# A helical minibinder against a MarR-type protein

An arginine projected from a loop of the target, an HTH marR-type domain-containing protein, with a proline separating it from a second arginine. Nearby, a helix bearing methionines and a phenylalanine offered a more hydrophobic surface to the 63-residue binder.

Target sequence: MENGAREQAPPDLGMLVGQLMFSVQQELFETLARQGHPHVRPRHGTVLAYLAPEGVRATELSRRSGQHKQIIGNIVDELVELGYVRREPDPRDRRAKLIVPTEHGIDEIAKAHAILAAIERRHRRALGEDAYAAFKNAFQEVTRLQRAWRRSTGEASPPAAASEDVPPETAASATG

Starting binder: GEKEKLLEKIEKEMYETMDQYMAILNGEVKASGDYSNKELDKMEDDLQKRFKDLQALYEKVAQ

In silico complex, binder last:
Amino acid sequence: MENGAREQAPPDLGMLVGQLMFSVQQELFETLARQGHPHVRPRHGTVLAYLAPEGVRATELSRRSGQHKQIIGNIVDELVELGYVRREPDPRDRRAKLIVPTEHGIDEIAKAHAILAAIERRHRRALGEDAYAAFKNAFQEVTRLQRAWRRSTGEASPPAAASEDVPPETAASATG
Amino acid sequence: GEKEKLLEKIEKEMYETMDQYMAILNGEVKASGDYSNKELDKMEDDLQKRFKDLQALYEKVAQ
Repeated sequence: MENGAREQAPPDLGMLVGQLMFSVQQELFETLARQGHPHVRPRHGTVLAYLAPEGVRATELSRRSGQHKQIIGNIVDELVELGYVRREPDPRDRRAKLIVPTEHGIDEIAKAHAILAAIERRHRRALGEDAYAAFKNAFQEVTRLQRAWRRSTGEASPPAAASEDVPPETAASATG
Repeated sequence: GEKEKLLEKIEKEMYETMDQYMAILNGEVKASGDYSNKELDKMEDDLQKRFKDLQALYEKVAQ
């Protein structure tokens, strides 16, 4: 029996982030499947999380998500086939295309947002308003400081927008 | 001790699983070229299950 510690050392920051991310993602996508979206996968969040009703250019999706434009194109192709988005000419610049959610896509985005909000409300109720706010504020600040440190050291791969420090709701299905 | 060594090993595997999963989400696996969407679906499912199983094992060993 070793001294100095309780039964086990607490998980480090990276492990805590991973545990929360996987648990939240599991609940999100299982619930979405029951709500009519059984084929949406976590990788699709790279596109769905950053869409706007009027559409977003692929280059802007690449910038927001931190994913290469080729990868965004592949995910968009998949989402077109699944009936979640379509490509339309940008009325401001006919040479560009907008990625626009379909009615099915808008439904998924709205439901994903509602599910994530419900998850957060449940934890806020359990911890209490003040404790949850303090937790969330600290988590946001740590995330900001970590990203700033990486920029100051010249670490640029992947882009900061693809940071995985926050639970899946920022990666899979943000209300954009 | 032996228990601590086992816990460290499980934790290392959990980190490896997270890295592989993030590579899929970040598009790094797709950029390397050769996976169908169904293969990506299965890889995502397998990695999520693996992480969950490793976490359960960690908790059991730690008591």

Every structure and outcome here came from computation, and none from an assay. Each variant was compared with the baseline, the best design up to that point, and its swaps were kept only if they improved on it.

## Helix 1 and its surroundings

The first variant put phenylalanine in place of Glu11 and isoleucine in place of Tyr15. Glu11 had rested on target Met15, near the like-charged Asp12. Tyr15 had lain against target Gly14 and Met15, hydrogen-bonding to Asp12 and the Met15 backbone. This variant was predicted to bind far worse, and could not be placed reliably on the target. Losing the tyrosine's hydrogen bonds was a plausible cause, though the swaps came together.

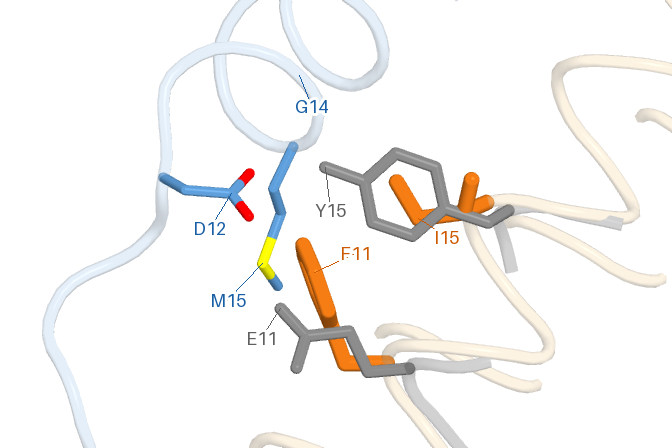
Isoleucine in place of Tyr15 and phenylalanine in place of Glu11, with old side chains gray, new ones orange, and target Asp12, Gly14 and Met15 blue. In every panel, a dashed line is a polar contact in that particular model; the text counts only contacts that most of the models share.

Next came phenylalanine in place of Leu25, which had touched target Pro42 and Arg43, and valine in place of Leu40 on helix 3, which had also touched Arg43. On this prediction, the pair made binding stronger, and both entered the baseline. Phe25 lay against target Gln25 and Pro42, while Val40 kept the Arg43 contact. Either the ring or the smaller valine might have improved the fit.

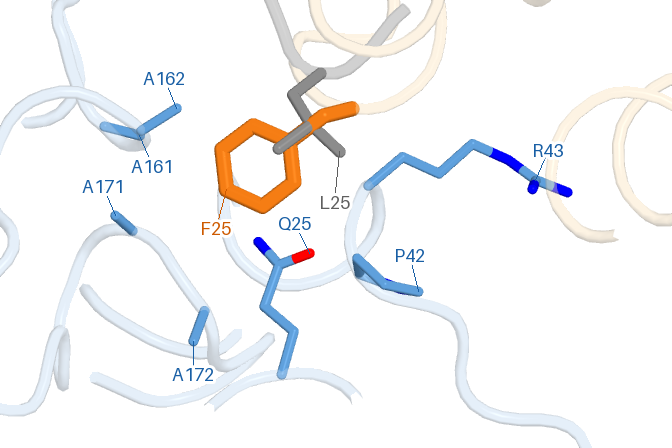
Phenylalanine in place of Leu25, with target Gln25, Pro42 and Arg43.

Tryptophan in place of Phe25 enlarged the ring that met target Gln25 and Pro42. Its computed affinity came out behind the baseline's. Trp25 kept both partners and added target Met21, Glu169 and Thr170, so the extra contact did not help; the indole may have been too bulky.

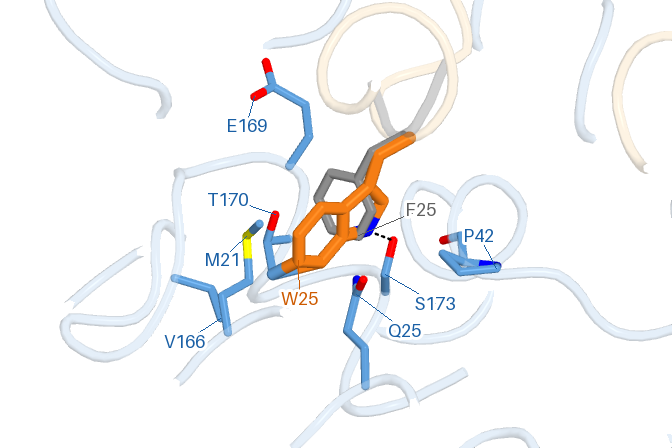
Tryptophan in place of Phe25, with target Met21, Gln25, Pro42, Glu169 and Thr170.

Serine in place of Glu11 removed a side chain that, in this baseline, touched target Met15, paired with Arg6 and sat near Asp12. Predicted binding was about tied with the baseline. Ser11 only grazed Met15, suggesting that the glutamate's contacts added up to little.

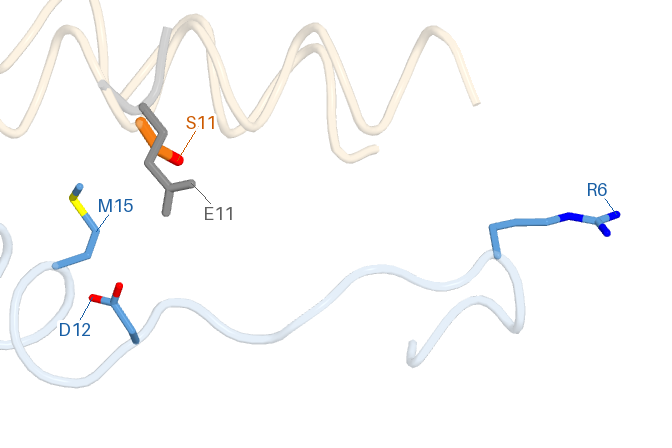
Serine in place of Glu11, with target Arg6, Asp12 and Met15.

## The target's arginines and the flanking patches

On helix 3, proline in place of Glu44 removed a salt bridge to target Arg41 and packing against Arg41 and Pro42. Modelled affinity turned out far lower, with no dependable bound arrangement. Proline lacks both the charge and a backbone amide hydrogen, so it probably disturbed the helix as well as the ion pair.

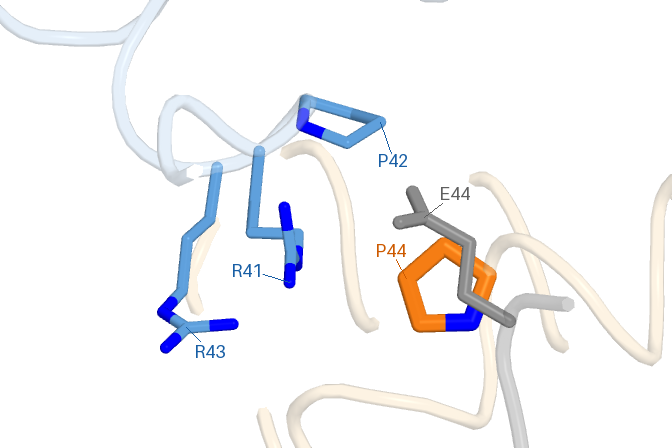
Proline in place of Glu44, with target Arg41, Pro42 and Arg43.

On helix 2, leucine went in place of Lys30, which had leaned on target Glu78. This variant was predicted to bind better and became the baseline. Leu30 still met Glu78, and binder Asn37 gained a hydrogen bond to it. The lysine had apparently served for packing more than charge, a job that a compact hydrophobic side chain may have done better.

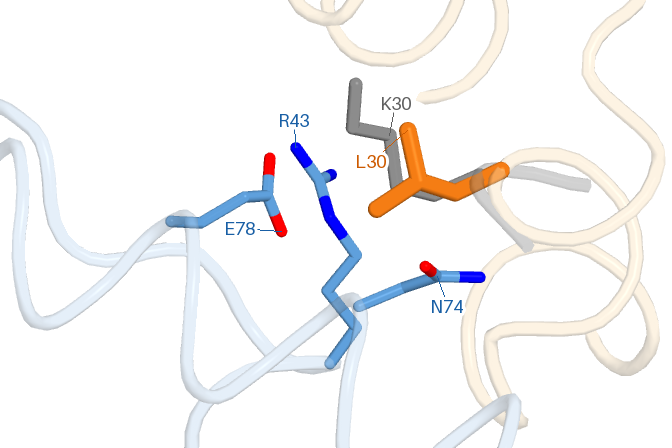
Leucine in place of Lys30, with target Arg43, Asn74 and Glu78.

Leucine in place of Glu11, beside target Asp12 and Met15, came with methionine in place of Glu44, which by now bridged target Arg41 and Arg43 and touched Pro42. The prediction made binding far weaker. Leu11 scarcely reached Met15, Met44 found no lasting partner, and the binder shifted, costing Tyr15 its hydrogen bond to the target backbone. The lost salt bridges seemed the likelier cause, though neither swap was tested alone.

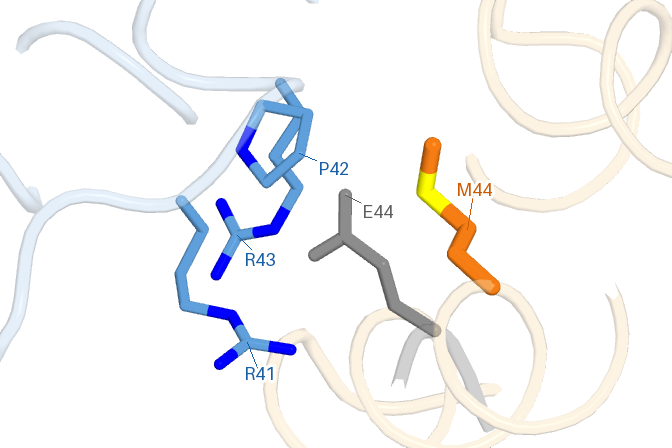
Methionine in place of Glu44, with target Arg41, Pro42 and Arg43.

Another variant put phenylalanine in place of Gly27, a loop residue that brushed target Ile71 and Ile75, and alanine in place of Asp45, a helix 3 salt-bridge partner of target Arg41. Its expected affinity fell far behind the baseline's. Phe27 reached target Arg43, Thr46, Gln67, Ile71 and Ile75, but Ala45 hardly met Arg41, and binder Leu30 left target Glu78. The missing charge, crowding by the ring or loss of glycine's flexibility could each have contributed.

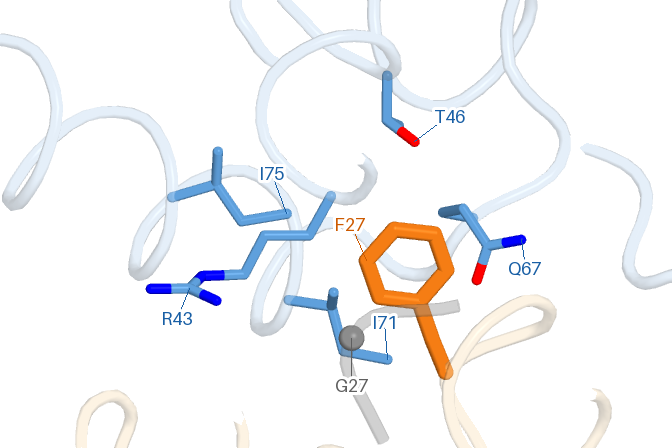
Phenylalanine in place of Gly27, with target Arg43, Thr46, Gln67, Ile71 and Ile75.

Threonine in place of Glu11 again removed the acid that lay on target Met15 near Asp12. In computed binding, neither variant nor baseline had a clear advantage. Thr11 made only glancing contact with Met15, further evidence of a tolerant position.

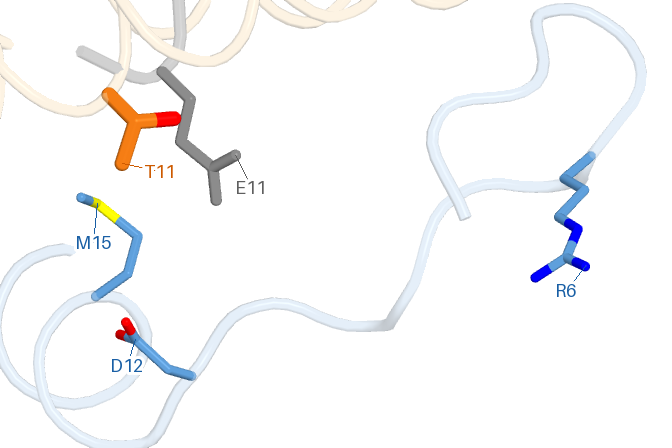
Threonine in place of Glu11, with target Arg6, Asp12 and Met15.

Aspartate in place of Glu11, on target Met15, was paired with tyrosine in place of Asp45, which had bridged to target Arg41. Predicted affinity turned out lower. Asp11 skimmed Met15 and Tyr45 held no consistent contact. Binder Asp41 also lost its hold on Arg41, although binder Gln48 gained a hydrogen bond there. Since position 11 had tolerated smaller residues, the thinning of acids around Arg41 was the likelier explanation.

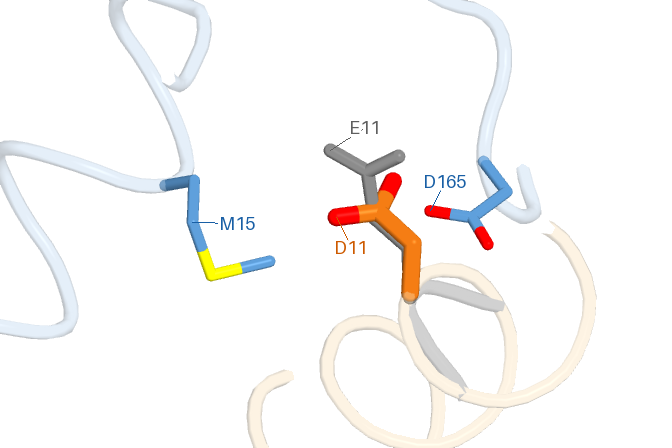
Aspartate in place of Glu11, with the old binder laid onto the new pose and target Met15 and Asp165 drawn.

On helix 3, serine went in place of Asn37, which had pressed against target Glu78 and hydrogen-bonded to it. The variant bound better in the prediction, and Ser37 joined the baseline. It kept the hydrogen bond, while binder Leu30 gained contact with target Ile75, and binder Val40 with target Arg43. The shorter donor may have let these neighbours settle closer.

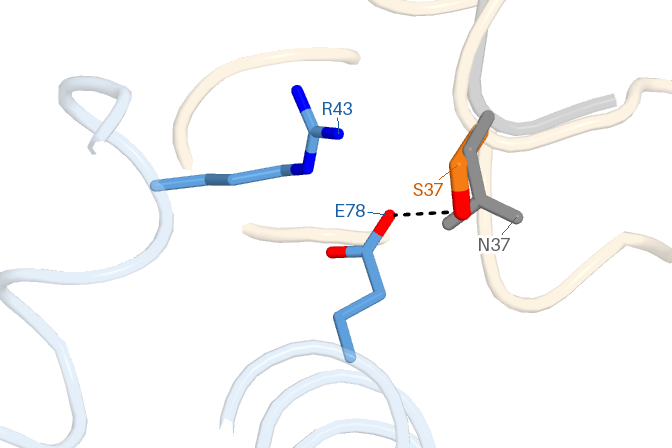
Serine in place of Asn37, with target Arg43 and Glu78.

One helical turn along, serine in place of Asp41 removed salt bridges to target Arg41 and Arg43. As modelled, the swap made binding weaker. Ser41 still touched Arg41 and hydrogen-bonded to Arg43, but a neutral hydroxyl was probably a poor substitute for a carboxylate between two positive charges.

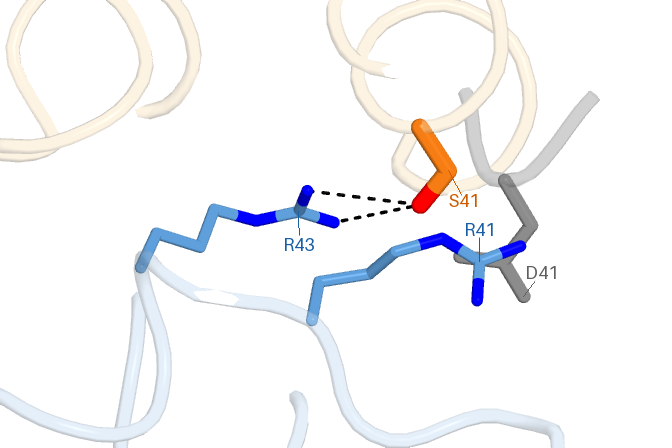
Serine in place of Asp41, with target Arg41 and Arg43.

## Along helices 1 and 3

Leucine in place of Phe25, which now rested on target Pro42, restored the starting residue. Its predicted affinity came out about even with the baseline's, so Phe25 stayed. Leu25 covered Pro42 too, implying that the ring was dispensable. Val40 may therefore have driven the earlier paired gain, although the surrounding sequence had since changed.

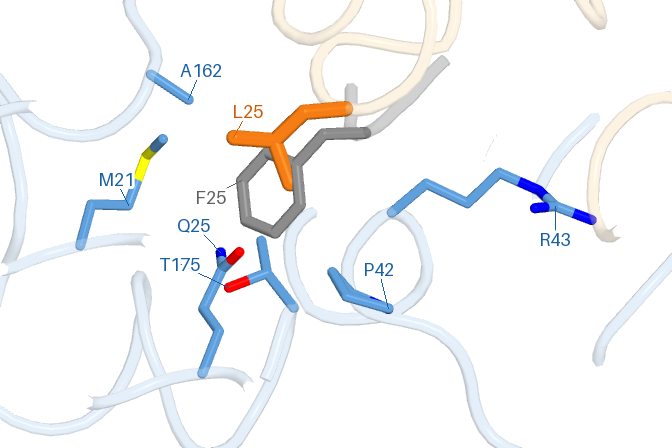
Leucine in place of Phe25, with target Met21, Gln25, Pro42 and Arg43.

Serine in place of Asn26, which lightly touched target Gln67 and Ile71 from the end of helix 1, came with lysine in place of Asp41, the partner of target Arg41 and Arg43. In predicted binding, the advantage went to the baseline by a wide margin. No reliable placement emerged. Repulsion between lysine and the arginines would fit the earlier loss with Ser41, though Ser26 could not be excluded.

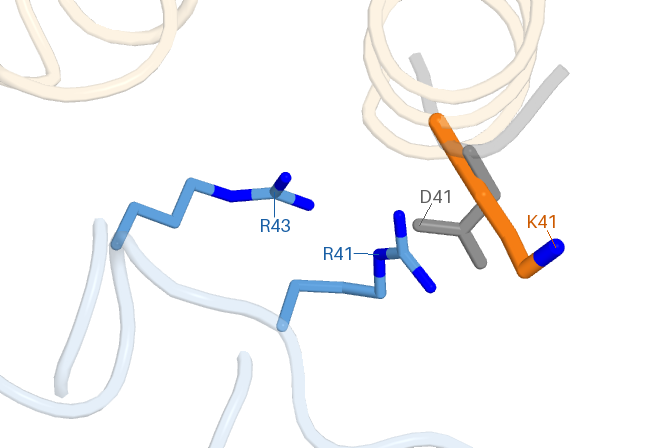
Lysine in place of Asp41, with target Arg41 and Arg43.

Farther along helix 3, leucine went in place of Gln55, which had lain against target Gln19. Computed affinity turned out essentially unchanged. Leu55 made the same contact, which apparently did not need a polar amide.

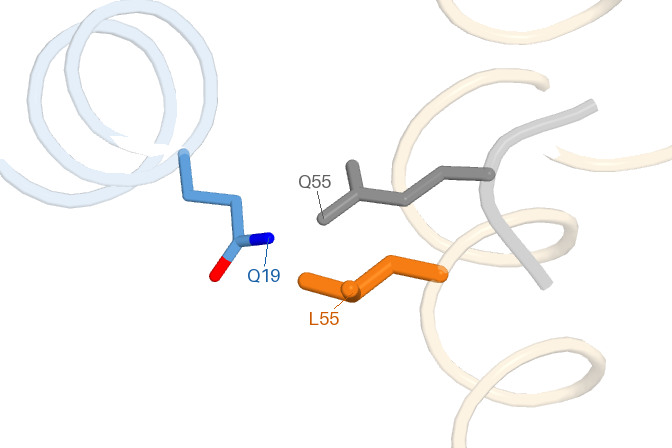
Leucine in place of Gln55, with target Gln19.

Serine in place of Lys52 shortened a helix 3 side chain that only just reached target Gln26. This variant was predicted to bind about as well as the baseline. Ser52 had no persistent partner, consistent with a position at the fringe of the interface.

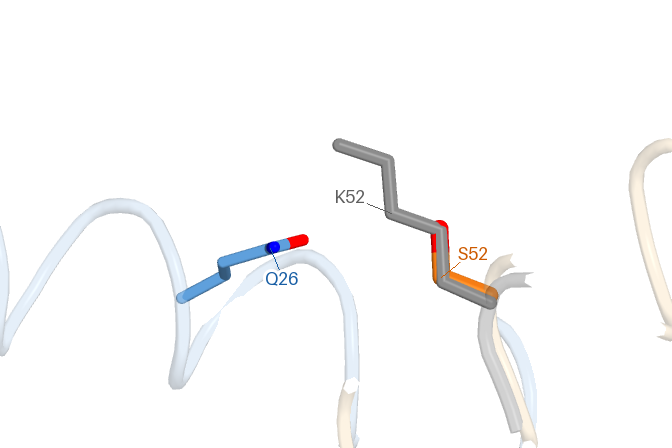
Serine in place of Lys52, with target Gln26.

## The whole interface

The best design carried Phe25, Leu30, Ser37 and Val40. It was predicted to bind far better than the starting binder, with a confidently modelled interface.

Final binder: GEKEKLLEKIEKEMYETMDQYMAIFNGEVLASGDYSSKEVDKMEDDLQKRFKDLQALYEKVAQ

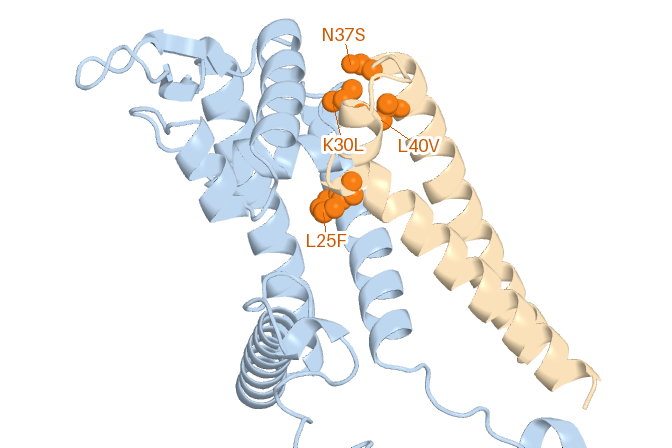
The final complex, with the target pale blue, the binder pale orange and side chains that differ from the start as orange spheres.

The predictions favored acids at binder positions 41, 44 and 45, facing target Arg41 and Arg43. Every variant that removed one fared worse, although Asp45 was never swapped alone. Near target Ile75 and Glu78, they favored hydrophobic leucine at 30 and a small hydrogen-bonding serine at 37. Phenylalanine or leucine at 25 suited target Pro42, alongside valine at 40 against Arg43.

Binder Met14, Tyr15, Met18, Tyr21, Met22 and Phe51 covered the target helix around Met15, Gly18, Met21 and Phe22. Of these, only Tyr15 was swapped, and only in a pair, but its ring and hydrogen bonds looked worth keeping. Binder positions 11, 52 and 55 tolerated the single swaps tried. The predictions argued against tryptophan at 25, proline at 44, and neutral or positive residues in place of the acids facing the two arginines.